The target was a glyoxalase from Pseudomonadota.

Target sequence: MFSHIALGSNDLARTKIFYDAIMAVQGAEVMDTSKKPDRLMYIHNGQRIILITPINGQPATCANGETLGLAMTSPEQVDAWHKAGTEHGGVTAEDPPGVRHSPMGDMYLAYLRDPDGNKLCAFYKMP

Starting antibody Fv: VH: QVQLVQSGAEVKKPGASVKVSCKAFGYTFTHYKMHWVRQAPGQGLEWVGWILIKYGFSNYAQKFQGRVTMTRDTSISTAYMELSRLRSDDTAVYYCARFVSKYLRFDIWGQGTMVTVSS VL: DIQMTQSPSSVSASVGDRVTIACRASESIQDFLNWYQQRPGKAPQLLIYAASTLESGVPSRFSGSGSGTDFTLTINSLQPEDFATYYCQQTLISPYTFGGGTKLEIK

The two are predicted to dock like this:
Amino acid sequence: MFSHIALGSNDLARTKIFYDAIMAVQGAEVMDTSKKPDRLMYIHNGQRIILITPINGQPATCANGETLGLAMTSPEQVDAWHKAGTEHGGVTAEDPPGVRHSPMGDMYLAYLRDPDGNKLCAFYKMP
Amino acid sequence: QVQLVQSGAEVKKPGASVKVSCKAFGYTFTHYKMHWVRQAPGQGLEWVGWILIKYGFSNYAQKFQGRVTMTRDTSISTAYMELSRLRSDDTAVYYCARFVSKYLRFDIWGQGTMVTVSS
Amino acid sequence: DIQMTQSPSSVSASVGDRVTIACRASESIQDFLNWYQQRPGKAPQLLIYAASTLESGVPSRFSGSGSGTDFTLTINSLQPEDFATYYCQQTLISPYTFGGGTKLEIK
Repeated sequence: MFSHIALGSNDLARTKIFYDAIMAVQGAEVMDTSKKPDRLMYIHNGQRIILITPINGQPATCANGETLGLAMTSPEQVDAWHKAGTEHGGVTAEDPPGVRHSPMGDMYLAYLRDPDGNKLCAFYKMP
Repeated sequence: QVQLVQSGAEVKKPGASVKVSCKAFGYTFTHYKMHWVRQAPGQGLEWVGWILIKYGFSNYAQKFQGRVTMTRDTSISTAYMELSRLRSDDTAVYYCARFVSKYLRFDIWGQGTMVTVSS
Repeated sequence: DIQMTQSPSSVSASVGDRVTIACRASESIQDFLNWYQQRPGKAPQLLIYAASTLESGVPSRFSGSGSGTDFTLTINSLQPEDFATYYCQQTLISPYTFGGGTKLEIK
């Protein structure tokens, strides 16, 4: 569905520490952006996440109510993702990692805010 | 010297399981994914799946889902692929290959392990 | 899945010839295209990655071109050691599918 998602960063060095850690857990690849130093880029299964300084020169902000969901392959991967994030400058959002019951079935979820406040969710659809 | 060394040839009956090993030398084993690719006699290459060595998480081609399990033992730098409920059309050479994140390529391959499935 | 179609399935050529092998993807794979050489009884070896970049140690007579869906491997001055089967592979979207192969036979 998506080719890419772009999120704002106010400090790419700080952002890199966080995203390198959580993307490694997912098995995403770091792309070379040395020719465009205003951004970081990760690719996983044809989809990209871009962390970019805003081109208008204003501070990056995050939209209230936005969450980027990242599909995982197990509850253990969700837990590892959350741990990697909190150890590298992220903070837990919402409840700690665990099962969430819904009308569409059970999910294993974790939430993080990155160092600029962007909200992320790692999720695994339980069988 | 960087290399991947696989276990020896196997002969199995239909319905059995096989576990192929792939030992890594000359590089930091936990820094890479390991992919598995097979080749039926006289045929082309078919991707089976990958394992993320550091964490043990894996991803499989749909046709192997439920029959393949990829594992590793980081203490001996060895990756494994186990295929269960074997059929005659699983007869193939099975390769392990190191995946390099920069430019997404398979730069180092094991020598291959022939698995023959016959009654 | 992304289907990878190679042509021709086999080719006979003489030492010194220029040989061109085509690979077509069923949808855009950008430049996430690799070429491998496989000698009889041996594992594949990486020749080219990112459509056009030679792997270290690969002779300069090999070249790759293309992007999107249409790609080409070229051998500019065929040598006896180039007798092998050649495979393309996409690495954009799993499963990381291979082309059917092109067998190069030297006359």

All structures and binding outcomes described here were computed predictions, not measurements.

The first trial, heavy Ser58Asn (numbering runs sequentially along each chain), came out about level with the start in the prediction. Either residue at this CDR-H2 position only grazed target Thr73, and the starting design was retained.

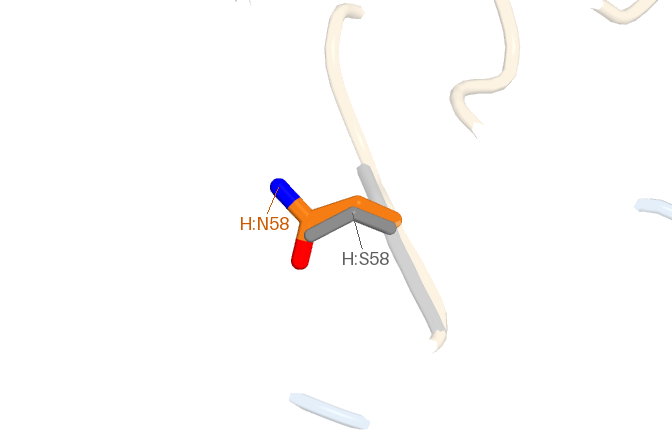
Heavy Ser58Asn, with the old side chain gray and the new one orange; target residues, blue in other close-ups, are too distant to appear. Dashes in these pictures mark polar contacts in a single prediction; the discussion ignores those that don't recur across predictions.

Light Leu92Tyr, in CDR-L3, was disfavored by the calculation. The leucine had rested against target Gly46, and their backbones had shared a hydrogen bond. The tyrosine variant could not be placed reliably on the target, so there were no new contacts to explain the result.

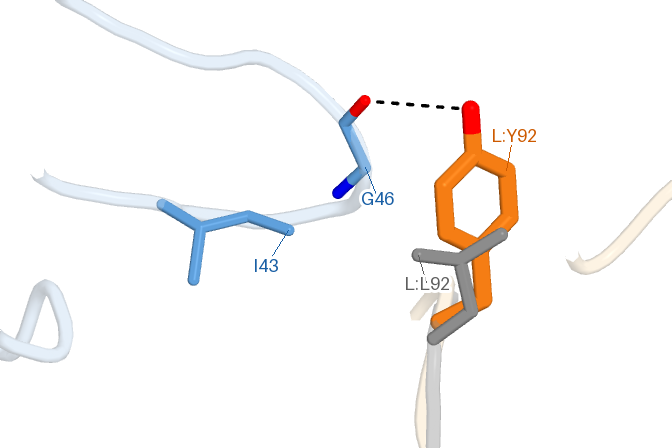
Light Leu92Tyr beside target Ile43 and Gly46.

With light Gln30Glu + Leu92Phe, the modelled interface improved. In CDR-L1, a hydrogen bond to target Arg48 became a salt bridge as the neutral amide gave way to a carboxylate. Light Phe92 preserved the contacts with target Gly46 and also reached the nonpolar target Ile43. Charge pairing, extra packing or both could have been responsible, and both substitutions were carried forward.

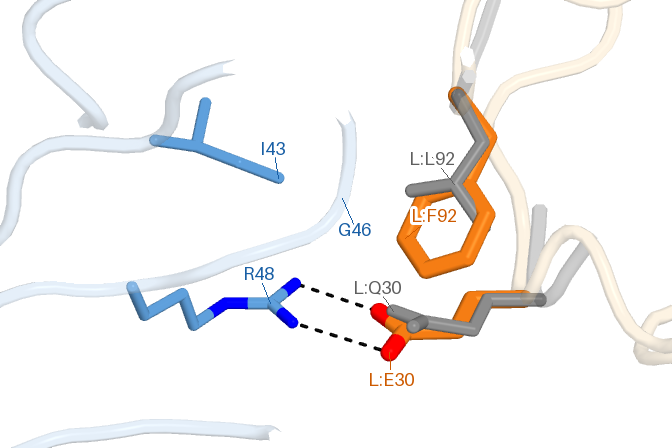
Light Gln30Glu + Leu92Phe with target Ile43, Gly46 and Arg48.

Light Phe92Arg was expected to be a weaker binder than this new best design so far. The backbone hydrogen bond to target Gly46 survived, but packing against target Ile43 and Gly46 disappeared. A flexible, charged side chain probably suited this patch less well than a hydrophobic one.

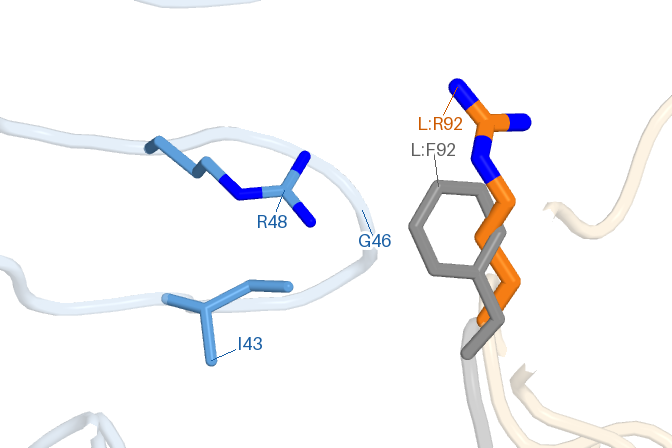
Light Phe92Arg near target Ile43, Gly46 and Arg48.

Light Ser94Tyr came out far ahead in the prediction and was kept. This CDR-L3 position already hydrogen-bonded through its backbone to Asn45, in a target loop, and tyrosine added packing against the same residue. Elsewhere, heavy Ser101 gained a hydrogen bond to target Glu29. The substitution was tested alone, and its benefit plausibly arose because the broad ring covered surface that serine could not reach.

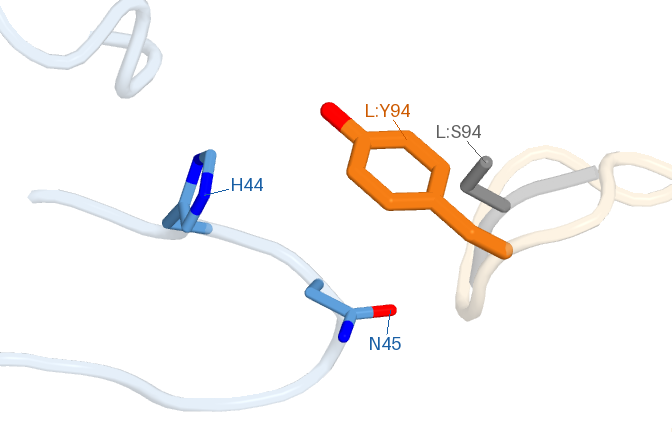
Light Ser94Tyr alongside target His44 and Asn45.

Heavy Ile53Pro + Ser101Gly + light Phe92Leu was superior by the score and became the best design so far. Neither residue at heavy 53, in CDR-H2, made a lasting contact with the target. In CDR-H3, glycine gave up the serine's hydrogen bond and merely brushed target Glu29, while light Leu92 held on to target Gly46 but no longer packed against target Ile43. These contacts did not explain the gain. Proline and glycine may have altered the loops' preferred shapes, but no substitution could be credited individually.

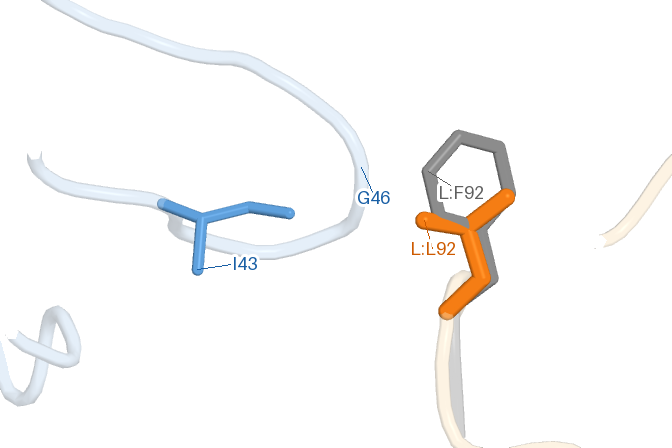
Light Phe92Leu with target Ile43 and Gly46.

The modelled interface deteriorated with light Tyr94Asn. Asparagine retained the backbone hydrogen bond to target Asn45 but lost the packing against it. Neighboring light Ile93 settled against that target residue instead, apparently without making up for the missing ring.

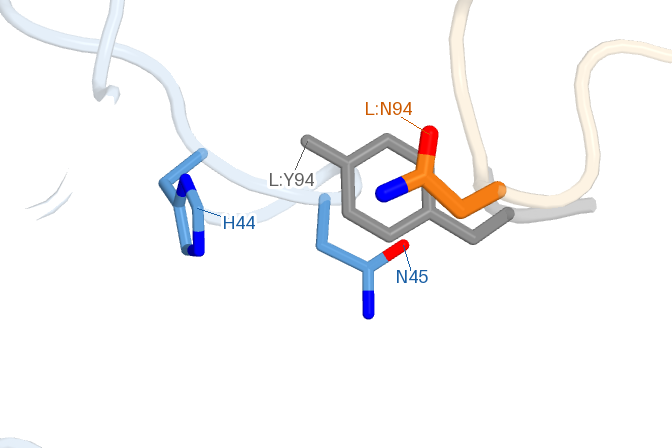
Light Tyr94Asn next to target His44 and Asn45.

Heavy Lys33Ala + light Ile93Met + Tyr94Leu fell far behind in the prediction. The CDR-H1 lysine had formed a salt bridge with target Glu29, lain against target Gly27 and hydrogen-bonded to that glycine's backbone. Alanine did none of this, although heavy Trp50 picked up contacts with target Gly27 and His44. Light Met93 remained as peripheral as the isoleucine, and light Leu94 kept the tyrosine's kinds of contact with target Asn45. Losing the lysine was therefore the likeliest cause, though it was not isolated.

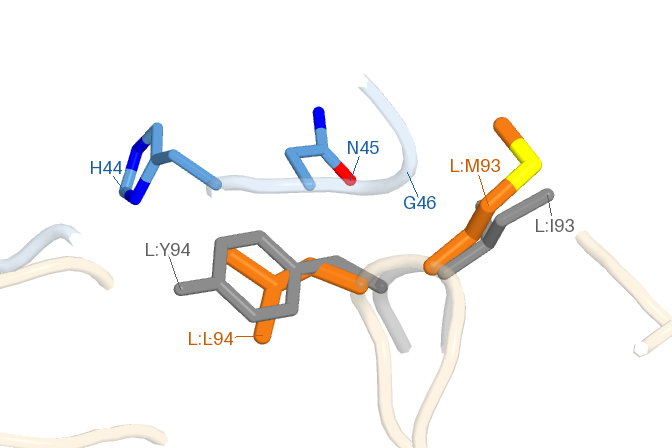
Light Ile93Met + Tyr94Leu with target His44, Asn45 and Gly46.

The next trial, heavy Ser58Asp + light Phe32Met + Tyr94Arg, was strongly disfavored by the calculation. The contacts offered little explanation: heavy 58 still skimmed target Thr73, light 32 in CDR-L1 still met target Ile43, and light 94 kept its bond and packing with target Asn45. Heavy Lys102 and Tyr103 even gained contacts with target Asp32. Removing two aromatic rings or introducing new charges may have carried a cost.

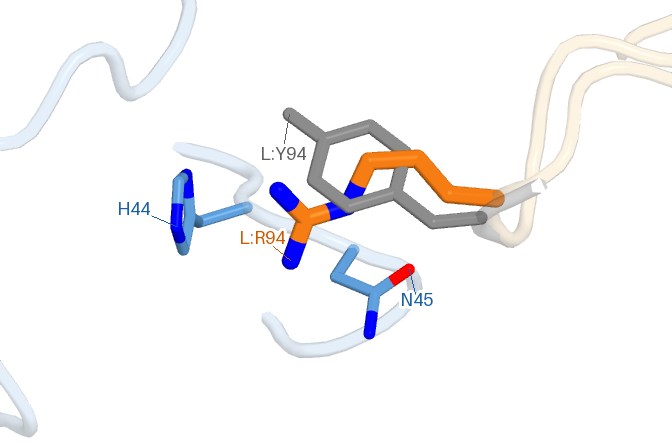
Light Tyr94Arg beside target His44 and Asn45.

Heavy Lys33Thr + Gly101Ser + light Leu92Phe was expected to be a much weaker binder. Threonine lost the lysine's hold on target Gly27 and Glu29, whereas heavy Ser101 packed against target Glu29 and light Phe92 regained target Ile43. Both restored residues had belonged to an earlier best design, so suspicion again fell mainly on the missing lysine, although the reversions may have contributed.

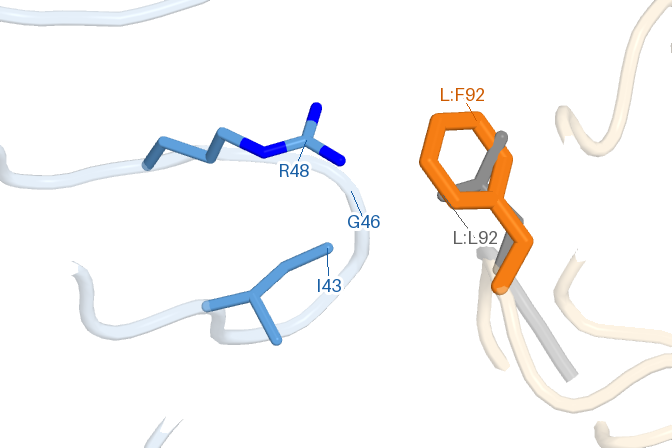
Light Leu92Phe among target Ile43, Gly46 and Arg48.

Heavy Gly101Pro + light Glu30Asp was far inferior by the score. Proline, like glycine, hardly met target Glu29, and aspartate maintained the salt bridge to target Arg48, so the contacts left the drop unexplained. Proline might have constrained CDR-H3 unfavorably, or the shorter acid might have paired with poorer geometry.

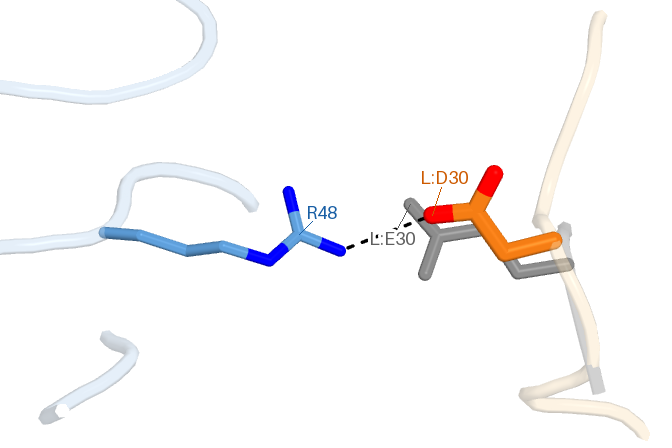
Light Glu30Asp with target Arg48.

After heavy Phe57Pro + light Leu92Val, the modelled interface deteriorated sharply. The CDR-H2 phenylalanine had spanned the target's helical residues Val25, Glu76, Gln77 and Ala80, of which proline reached only Gln77. Light Val92 kept the backbone bond to target Gly46 without the packing. Contacts of heavy Leu52 with target Gly27 and light Phe32 with target Ile43 also vanished, suggesting that the disturbance spread beyond the two smaller side chains.

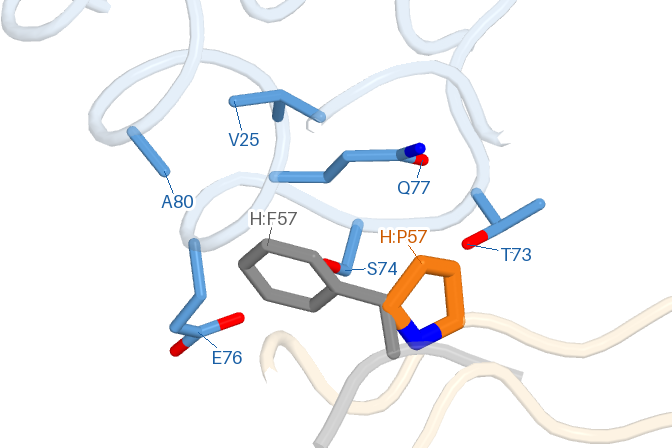
Heavy Phe57Pro with target Val25, Thr73, Ser74, Glu76, Gln77 and Ala80.

Heavy Phe99Thr + Leu104Ile, both in CDR-H3, came out far behind in the prediction. Both original side chains had packed against target Glu29. Isoleucine continued to do so, but threonine made no stable contact, pointing to the lost ring as the more probable cause. Even a charged residue such as glutamate has a nonpolar stem against which hydrophobic groups can rest.

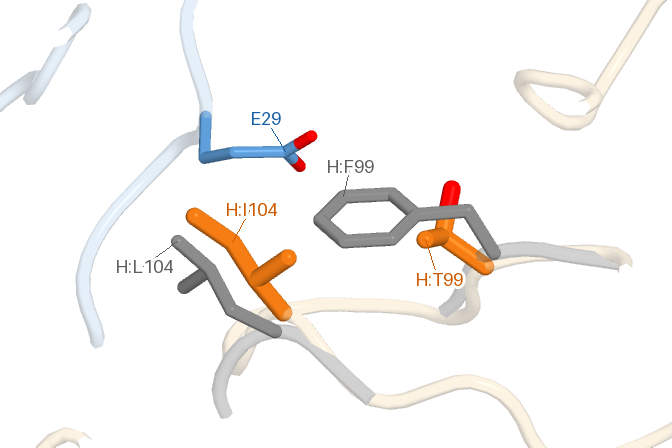
Heavy Phe99Thr + Leu104Ile around target Glu29.

Heavy Ser58Arg + light Leu92Glu + Tyr94Phe was heavily disfavored by the calculation. Heavy Arg58 stayed at the fringe, by target Thr73, and light Phe94 kept the contacts with target Asn45 while adding target His44. Light Glu92 retained its backbone bond but traded packing on target Gly46 for a salt bridge to target Arg48. The contacts gave no clear reason for so large a drop. Possibly a second acid was of little use near an arginine already paired with light Glu30, and costly to remove from water.

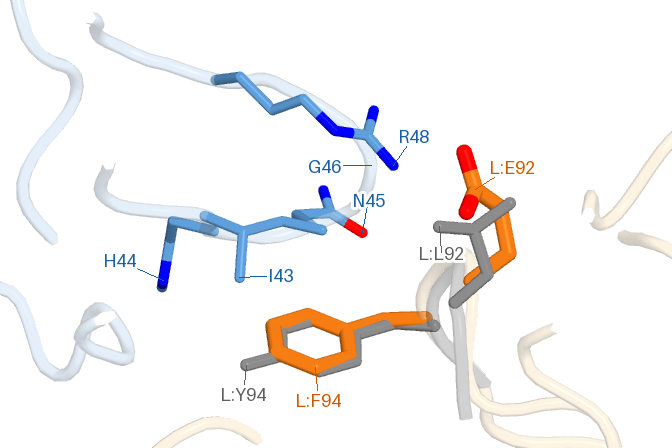
Light Leu92Glu + Tyr94Phe with target Ile43, His44, Asn45, Gly46 and Arg48.

Light Leu92Thr, tested alone, was inferior by the score to the best design so far. The backbone hydrogen bond to target Gly46 persisted, but the packing was lost. As with arginine, this suggested that the backbone bond needed support from a well-fitting nonpolar side chain.

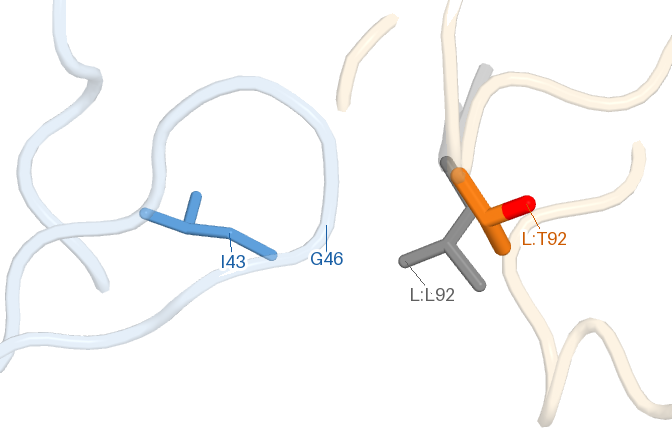
Light Leu92Thr near target Ile43 and Gly46.

Heavy Ser58Thr + Gly101Ser + light Tyr94Thr was expected to bind much more weakly. Heavy Thr58 scarcely reached target Thr73, and heavy Ser101 made closer contact with target Glu29 than glycine had. Light Thr94 kept its backbone bond to target Asn45 and replaced the ring's packing with a further hydrogen bond. That exchange was probably a poor one, given how serine and asparagine had fared there.

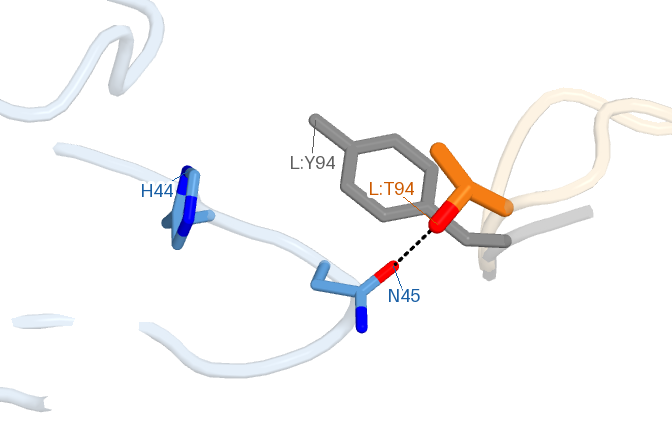
Light Tyr94Thr alongside target His44 and Asn45.

With heavy Asn59Gln + Leu104Arg + light Phe32Leu, the design came out behind in the prediction. Heavy 59, in CDR-H2, went from grazing target Thr73 to grazing target His44 as well. Heavy Arg104 replaced packing against target Glu29 with a salt bridge, and light Leu32 lost touch with target Ile43. The new charge pair, to a glutamate already served by heavy Lys33, may not have repaid the lost packing.

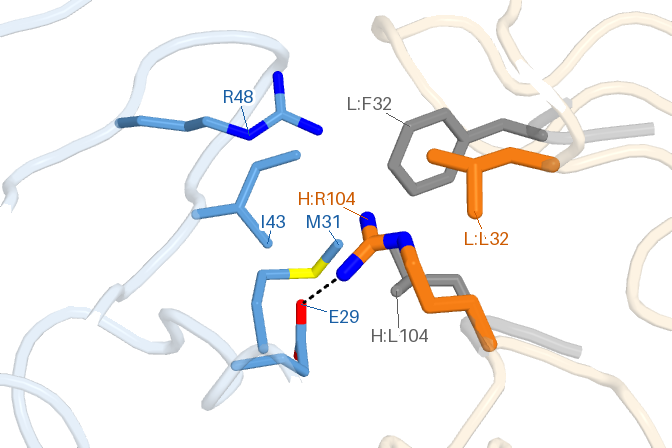
Heavy Leu104Arg + light Phe32Leu with target Glu29, Met31, Ile43 and Arg48.

The best design overall emerged from the sixth trial and carried heavy Ile53Pro + Ser101Gly + light Gln30Glu + Ser94Tyr, with light 92 back at leucine. Its interface was modelled with confidence, and it was expected to be a much stronger binder than the start.

Final sequence: VH: QVQLVQSGAEVKKPGASVKVSCKAFGYTFTHYKMHWVRQAPGQGLEWVGWILPKYGFSNYAQKFQGRVTMTRDTSISTAYMELSRLRSDDTAVYYCARFVGKYLRFDIWGQGTMVTVSS VL: DIQMTQSPSSVSASVGDRVTIACRASESIEDFLNWYQQRPGKAPQLLIYAASTLESGVPSRFSGSGSGTDFTLTINSLQPEDFATYYCQQTLIYPYTFGGGTKLEIK

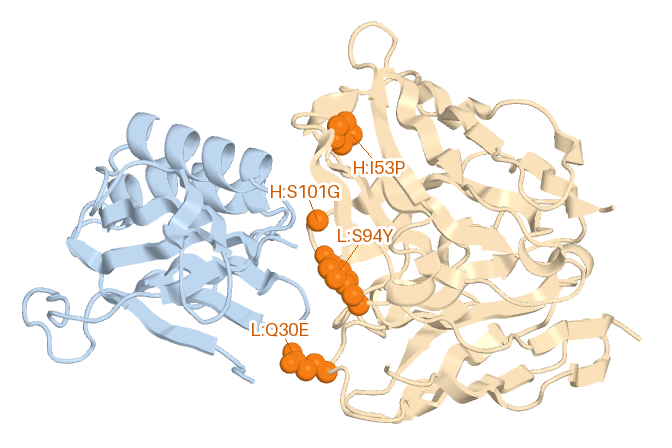
The final complex, with the target pale blue, the binder pale orange and the side chains that differ from the start as orange spheres.

In the heavy chain, the predictions favored Lys33 to engage target Gly27 and Glu29, hydrophobic Phe99 and Leu104 against that same glutamate, and the broad ring of Phe57 across the target's helices. Heavy Leu52 and Tyr55 added packing on target Gly27 and Val25, respectively, but were never varied. The evidence for these heavy-chain preferences, and for Pro53 and Gly101, came only from combined substitutions.

In the light chain, the clearest predicted preference was tyrosine at 94, against target Asn45. The favored design also had glutamate at 30 facing target Arg48, phenylalanine at 32 on target Ile43, and leucine at 92 on target Gly46, where phenylalanine also appeared acceptable.

The predictions argued against shrinking heavy Lys33, Phe57 or Phe99, against small polar residues at light 94, and against tyrosine, arginine or threonine at light 92. Variants that gained a salt bridge or hydrogen bond while giving up packing also came out behind, so the calculation favored adding polar partners only where the existing fit was preserved.